Researcher: The target is cobalt-precorrin-5B (C(1))-methyltransferase from a Gammaproteobacteria bacterium: MPIPRLSLVGGFGKISKLAAGHLDLHSRHSRVDLPLLAVEAAALGADAILQEAMRAANTSQQALALAHAAGLPLGERICMMARDQALTIVPPAVTVEVWAIDREGQPVGYAGFAHGIVKLNHEGNNDGDE

The starting nanobody, numbered sequentially, is: QVQLVEYGGGSVQAGGYLRLSCVASGSVGDIIWMGWYRQAPGKERELVASILSPGVTYYADSVKGRFTISRDNAKNTVYLQMNSLKPEDTAVYYCAARLTVSLGRYYWGQGTQVTVSS

Here is the predicted structure of the unmutated complex.
Amino acid sequence: MPIPRLSLVGGFGKISKLAAGHLDLHSRHSRVDLPLLAVEAAALGADAILQEAMRAANTSQQALALAHAAGLPLGERICMMARDQALTIVPPAVTVEVWAIDREGQPVGYAGFAHGIVKLNHEGNNDGDE
Amino acid sequence: QVQLVEYGGGSVQAGGYLRLSCVASGSVGDIIWMGWYRQAPGKERELVASILSPGVTYYADSVKGRFTISRDNAKNTVYLQMNSLKPEDTAVYYCAARLTVSLGRYYWGQGTQVTVSS
């Protein structure tokens, strides 16, 4: 029996759009929400100078590189958010992992297999109930 | 830690083929990415091919269609099948790996020489 597993692999820009809740992934990577990346870097400890540099970047890859140079695991953070979004869409039995890669196929983020909130006597999406 | 050992280098005539292998040992369960780099004399080390844990591959334009990377998870081994070899493929080939807990850190093999003669 196949186990219902989904591996999502995409460029960091596409994964970032999924993380932001955009299900239309037709946009080019240059349209990634750079303020979102800066906000998430701030949650990871980025100072204001780094956040400003990230908002001023030309691409999501540039913003990611800035955060990673500062030692912040932004790629993993964004993959976790993208995984959470995907889990709201797939059937509850499906487990999901998410990989973000750069243009050379190098992993720049990863979120391992997880499944959605199983109905443990409550319903609905996720709003902090566990 | 991970240790990587390359095998399969050697000399062949142009148009020939070689198969490189890279055997990983140590904390191999944490490996999320493996790749082959090459470095010719006087050149920078360049990525040739790679494979991500779920099987997604990458190839440099210079080798696309001629080289194939594959993985045998049971043996913790990554292969590079090199077909239609050209003198320009002459280099030391290095296996590299990255782990899930190690942002940006590479583990390297010692390299194996590939020489392609006219």

Modeller: All structures and outcomes here are computed predictions, not measurements.

Researcher: The first round makes Pro54Val, Tyr58Ser and Arg98Ile in the binder. Pro54 rests on target Trp99 and Tyr58 on target Glu104, while Arg98 hydrogen-bonds to target Gln106 and the Pro107 backbone. What happens?

Modeller: The variant ranks lower, so the starting design remains the incumbent. No reliable pose emerges. Isoleucine cannot replace arginine's side-chain hydrogen bonds, which may contribute.

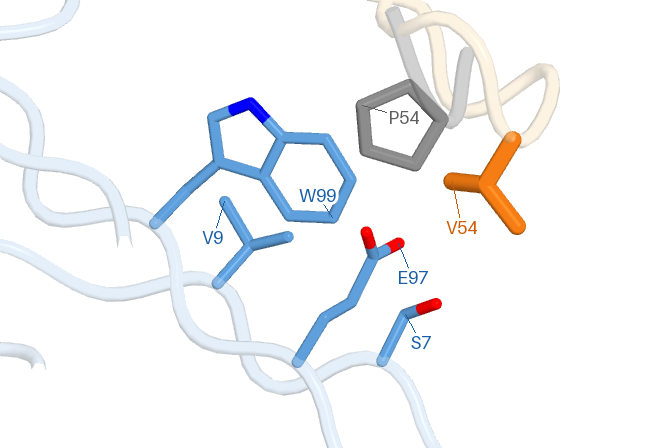
Pro54Val near target Trp99 and Val9, with the old side chain gray, the new one orange and target residues blue. Here and below, any dashes link polar atoms that lie close in one sampled model; the text counts only contacts that most of the models share.

Researcher: What about Leu52Ile, Pro54Leu and Tyr58Ser, all in CDR2? Leu52 lies against target Trp99 and Pro107, and the other two meet target Trp99 and Glu104.

Modeller: The modelled interaction gets much weaker, and the binder's placement is uncertain. Reshaping two hydrophobic contacts while removing an aromatic ring may spoil the loop's fit.

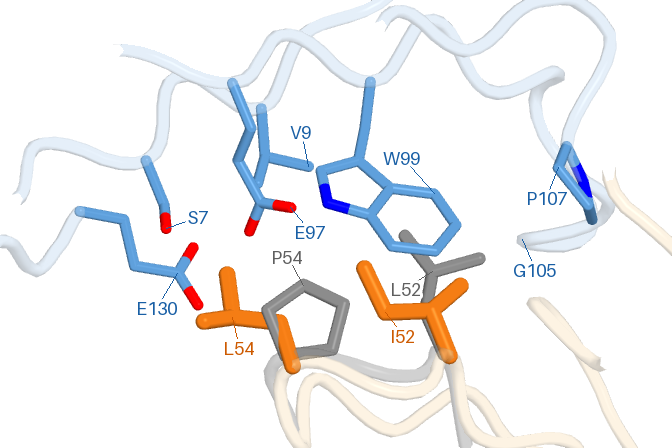
Leu52Ile and Pro54Leu beside target Trp99 and Pro107.

Researcher: Next come Pro54Val, Gly104Arg and Tyr106Lys. Pro54 touches target Trp99; in CDR3, Gly104 has no steady partner and Tyr106 hydrogen-bonds to target Gln106.

Modeller: This ranks far higher and becomes the incumbent. Val54 keeps the Trp99 contact, and Lys106 only grazes Gln106. Arg104 reaches two helical target residues, packing and hydrogen-bonding with His68 and forming a salt bridge with Glu76. Binder Ile32 and Thr100 also gain contact with target Tyr110, and binder Leu103 with target Pro107. The long, positive arginine looks important, though this round cannot separate the mutations.

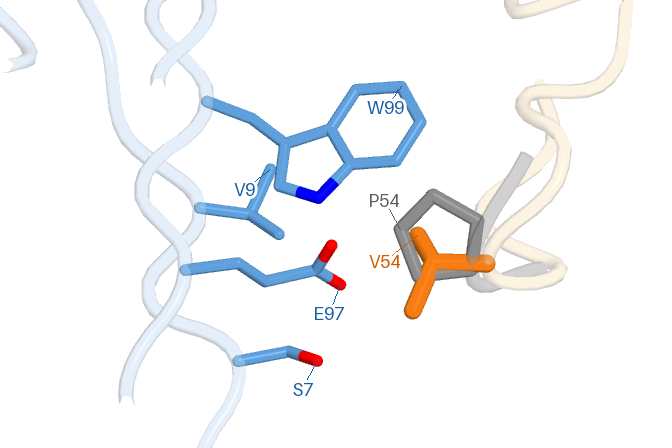
Pro54Val among target Ser7, Val9, Glu97 and Trp99.

Researcher: On that background, how do Leu52Phe, Ser53Gly and Tyr58Gly fare? Leu52 contacts target Trp99 and Pro107, Ser53 just brushes Trp99, and Tyr58 meets target Glu104.

Modeller: They rank far lower, without a dependable pose. Two glycines could loosen CDR2 while phenylalanine alters its packing.

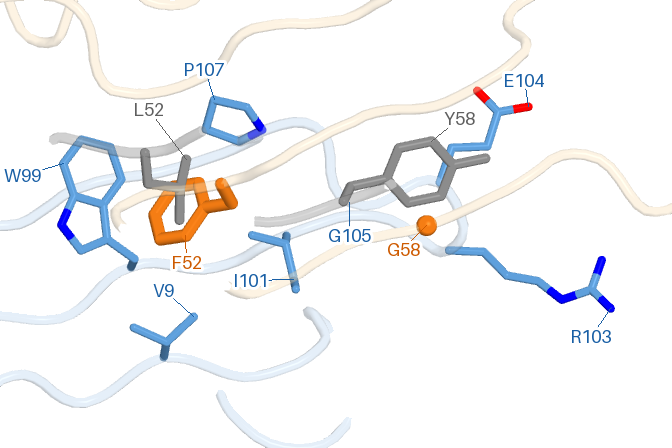
Leu52Phe and Tyr58Gly near target Trp99, Glu104 and Pro107.

Researcher: And Ser53Phe alone, replacing that light touch on target Trp99?

Modeller: The modelled interaction weakens sharply. There is no trustworthy pose to explain why, but a large hydrophobic ring may disturb a loop shaped around a small polar residue.

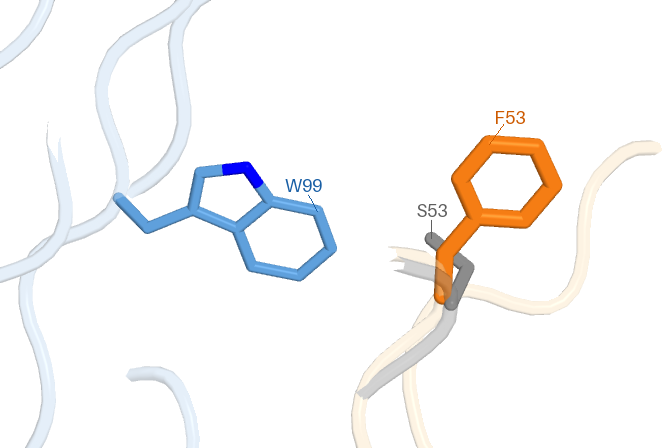
Ser53Phe near target Trp99, overlaid on the earlier design's pose.

Researcher: Now Ser53Tyr, Arg98Glu and Arg104Thr. Ser53 skims target Trp99, Arg98 holds target Gln106 and Pro107, and Arg104 engages target His68 and Glu76.

Modeller: That combination ranks far below the incumbent and cannot be placed reliably. Losing both arginines probably costs polar contacts, though the ring at position 53 could also hurt.

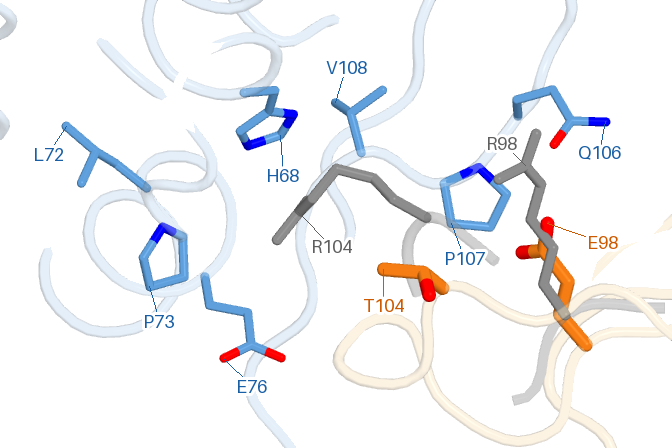
Arg104Thr and Arg98Glu with target His68, Glu76, Gln106 and Pro107.

Researcher: What of Leu52Phe, Val54Ile and Tyr58Ile? Leu52 and Val54 share target Trp99, and Tyr58 lies along target Glu104.

Modeller: The modelled interaction is much weaker, with no clear binding geometry. All three replacements are hydrophobic, which suggests that CDR2 needs particular shapes as well as nonpolar surface.

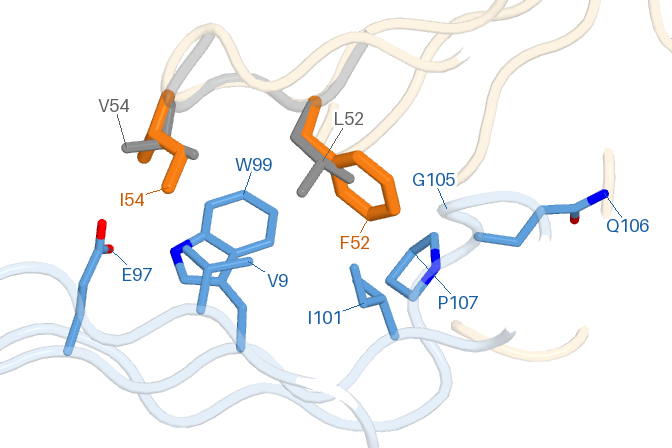
Leu52Phe and Val54Ile near target Trp99 and Pro107, overlaid on the earlier design's pose.

Researcher: Arg104Asn changes only the binder residue that pairs with target His68 and Glu76. How does it compare?

Modeller: It ranks lower. Asn104 makes no lasting contact with the target. Its shorter, neutral side chain cannot form the salt bridge and probably falls short of His68, supporting a contribution from arginine itself.

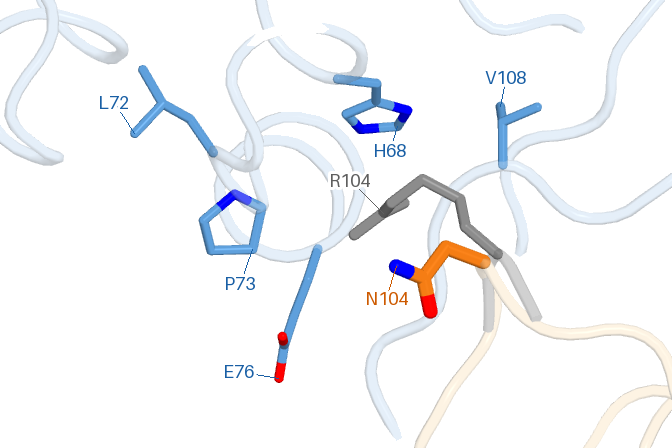
Arg104Asn with target His68 and Glu76.

Researcher: How about Ser53Leu, where serine hardly reaches target Trp99?

Modeller: It ranks much lower, and its pose is unresolved. Together with the phenylalanine result, this suggests that bulky hydrophobic residues suit this loop position poorly.

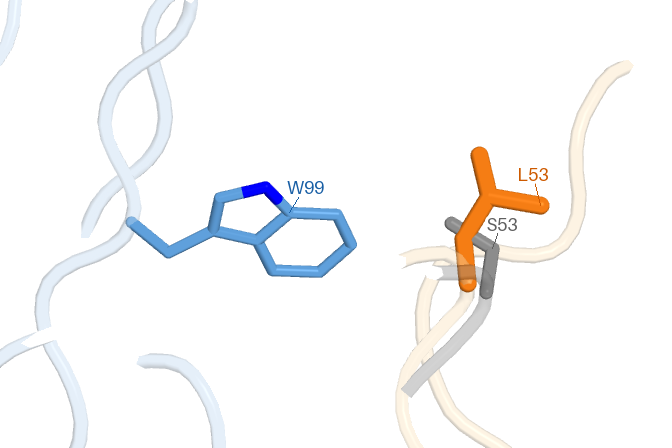
Ser53Leu beside target Trp99, overlaid on the earlier design's pose.

Researcher: The next round combines Ser53Arg, Arg104Tyr and Lys106Tyr. Ser53 and Lys106 lightly touch target Trp99 and Gln106 respectively, while Arg104 spans target His68 and Glu76.

Modeller: The modelled interaction gets weaker. Arg53 lies on Trp99 and hydrogen-bonds to target Tyr110, Tyr106 hydrogen-bonds to Gln106, and Tyr104 keeps the His68 contacts. However, the salt bridge disappears, as do contacts from binder Ile32, Tyr37 and Leu47. Those losses may outweigh the gains, even with binder Val101 now touching target Pro107 and Val108.

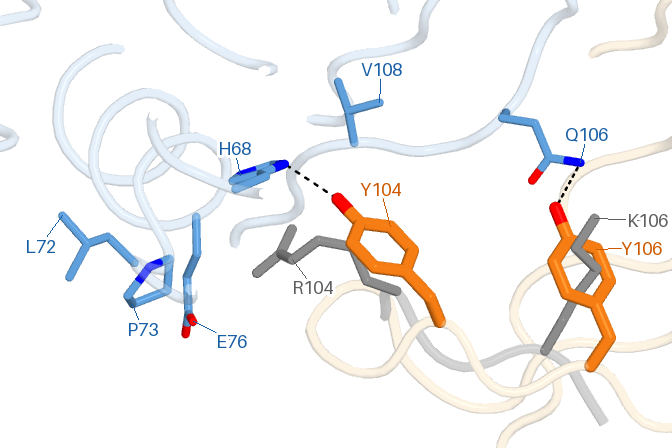
Arg104Tyr and Lys106Tyr near target His68, Glu76 and Gln106.

Researcher: What does Leu103Pro do? This CDR3 leucine covers target Pro107, Val108 and Gly109.

Modeller: The design ranks far lower. Pro103 sits against target Glu76 instead, and binder Arg104 loses its hydrogen bond to target His68. Proline's constrained backbone probably redirects the loop, sacrificing the leucine's packing and disturbing its neighbour.

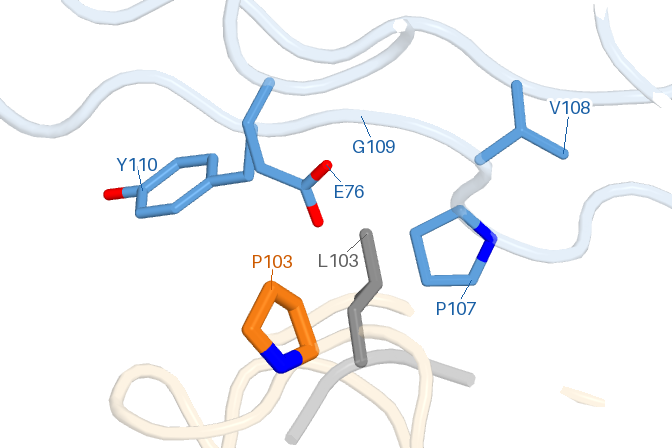
Leu103Pro with target Glu76 and Pro107 through Tyr110.

Researcher: Consider Trp33Leu, Arg98Ser and Arg104Lys. Trp33 in CDR1 and Arg98 both contact target Gln106 and Pro107; Arg104 meets target His68 and Glu76.

Modeller: A much weaker modelled interaction results, with no convincing pose. Lysine preserves the charge at 104, but shrinking the other two residues may leave the target's loop poorly supported. Their separate effects are unknown.

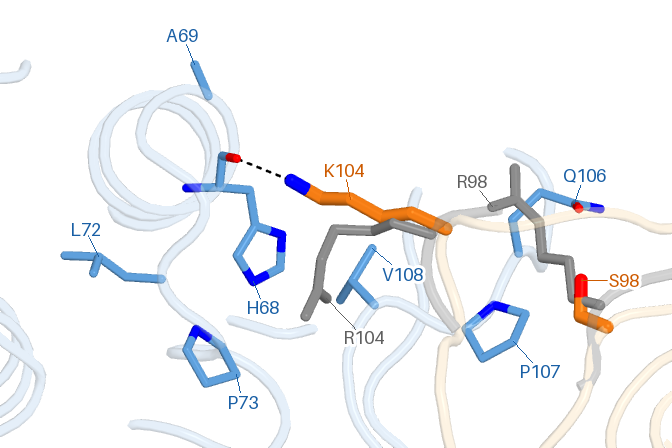
Arg104Lys and Arg98Ser near target His68, Gln106 and Pro107.

Researcher: And Trp33Thr, Tyr58Leu and Arg104Met? The two aromatics rest on the target loop spanning Glu104 to Pro107, and the arginine on target His68 and Glu76.

Modeller: This also ranks far lower. Its contacts cannot be read with confidence, but removing two rings and a positive charge plausibly undermines all three binding loops.

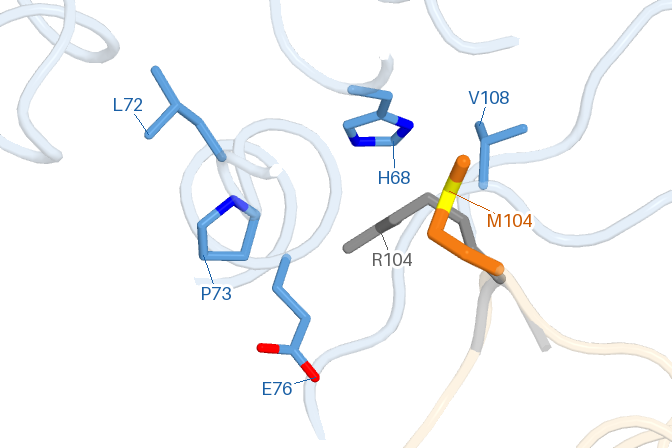
Arg104Met beside target His68, Pro73 and Glu76.

Researcher: Next are Ile32Val, Thr100Ala and Leu103Val. Ile32 touches target Trp99 and Tyr110, Thr100 touches that same tyrosine, and Leu103 covers target Pro107 through Gly109.

Modeller: The ranking is about level, so the incumbent stays. Val32 and Ala100 keep their partners, while Val103 meets target Pro107, Gly109 and Tyr110. Binder Leu52 and Val54 gain target Val9 and Ser7 respectively, but binder Val56 loses Val9 and Arg104 loses its salt bridge. The gains and losses may cancel.

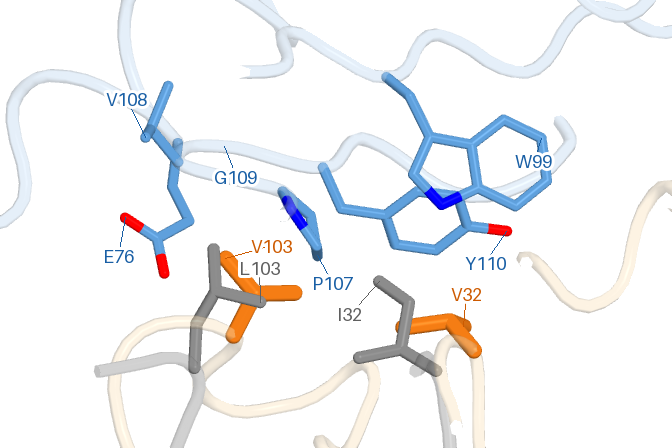
Leu103Val and Ile32Val with target Trp99, Pro107 and Tyr110.

Researcher: What about Val56Pro, where the CDR2 valine rests on target Val9?

Modeller: The modelled interaction weakens. Pro56 scarcely reaches Val9, so the likely cost is a small hydrophobic contact with that strand, perhaps along with backbone strain.

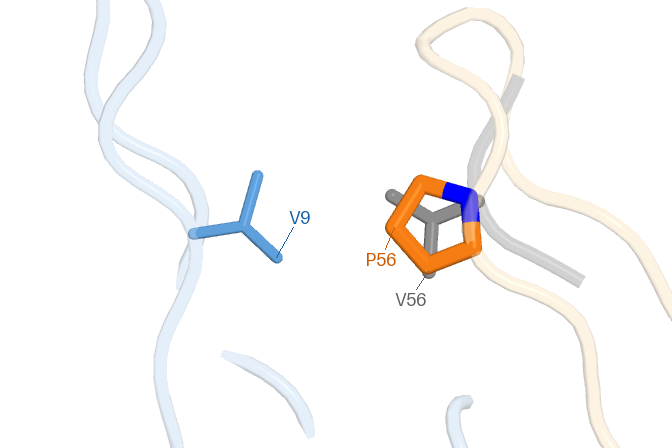
Val56Pro beside target Val9.

Researcher: Ile32Leu changes the branching of the CDR1 residue against target Trp99 and Tyr110. What follows?

Modeller: The modelled interaction is essentially unchanged, and the incumbent is kept. Leu32 retains both contacts, suggesting that the exact branching matters little here.

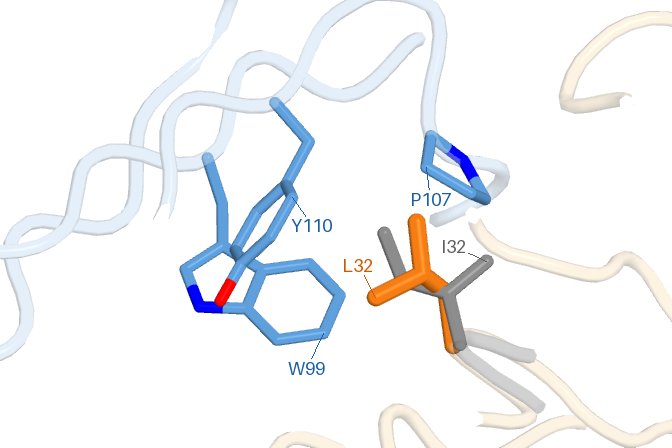
Ile32Leu near target Trp99 and Tyr110.

Researcher: And Ile32Gly, removing the side chain that touches target Trp99 and Tyr110?

Modeller: It ranks higher and becomes the incumbent. Gly32 only brushes Trp99, while binder Leu103 now packs against that ring. Valine and leucine at 32 both keep the old contacts, so perhaps only removing the side chain gives CDR3 room to settle there.

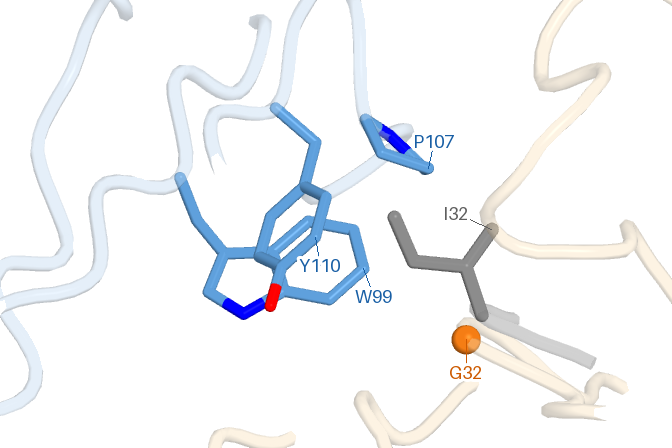
Ile32Gly with target Trp99, Pro107 and Tyr110.

Researcher: With Gly32 in place, what does Leu52Phe do alone? The leucine still contacts target Trp99 and Pro107.

Modeller: The modelled interaction becomes far weaker. Phe52 keeps both partners and adds target Ile101, and binder Leu103 gains target Tyr110, so the contacts do not explain the drop. The rigid ring may fit less comfortably than leucine.

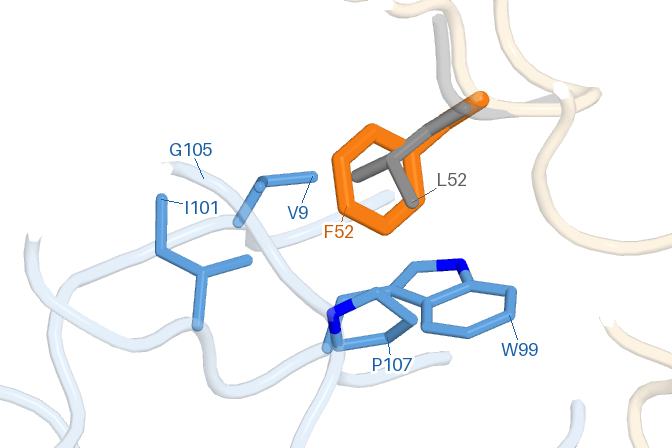
Leu52Phe among target Trp99, Ile101 and Pro107.

Researcher: Which design is best overall?

Modeller: The one carrying Ile32Gly, Pro54Val, Gly104Arg and Tyr106Lys. It ranks far higher than the start and has a confidently predicted interface. Its sequence is: QVQLVEYGGGSVQAGGYLRLSCVASGSVGDIGWMGWYRQAPGKERELVASILSVGVTYYADSVKGRFTISRDNAKNTVYLQMNSLKPEDTAVYYCAARLTVSLRRKYWGQGTQVTVSS

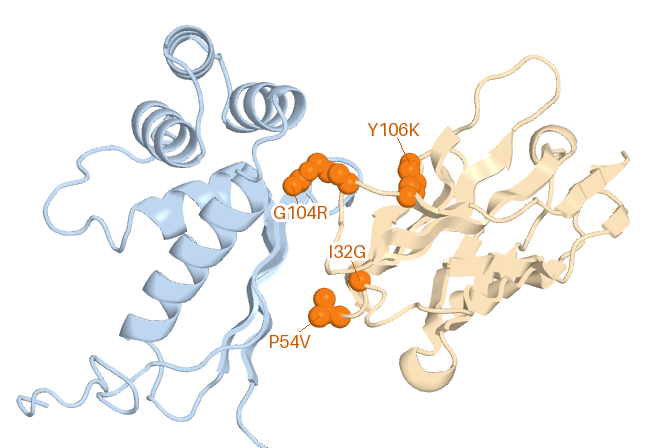
The final complex, with the target pale blue, the binder pale orange and side chains that differ from the start as orange spheres.

Researcher: What does this target want from a binder?

Modeller: The predictions favor aliphatic side chains over the target's Trp99, Pro107 and Val9, supplied by binder Leu52, Val54, Val56 and Leu103, with glycine at 32 apparently leaving room. Binder Trp33 and Tyr58 lay aromatic rings on the target loop from Glu104 to Pro107, and binder Tyr37 and Arg98 hydrogen-bond to its Gln106, although none of those four is tested alone. At binder position 104, the predictions favor arginine, long and positive enough to engage both target His68 and Glu76.

They disfavor phenylalanine at binder position 52, bulky hydrophobic residues at 53, proline at 56 or 103, and a short neutral residue such as asparagine at 104. On this surface, they appear to reward a comfortable fit more than added bulk.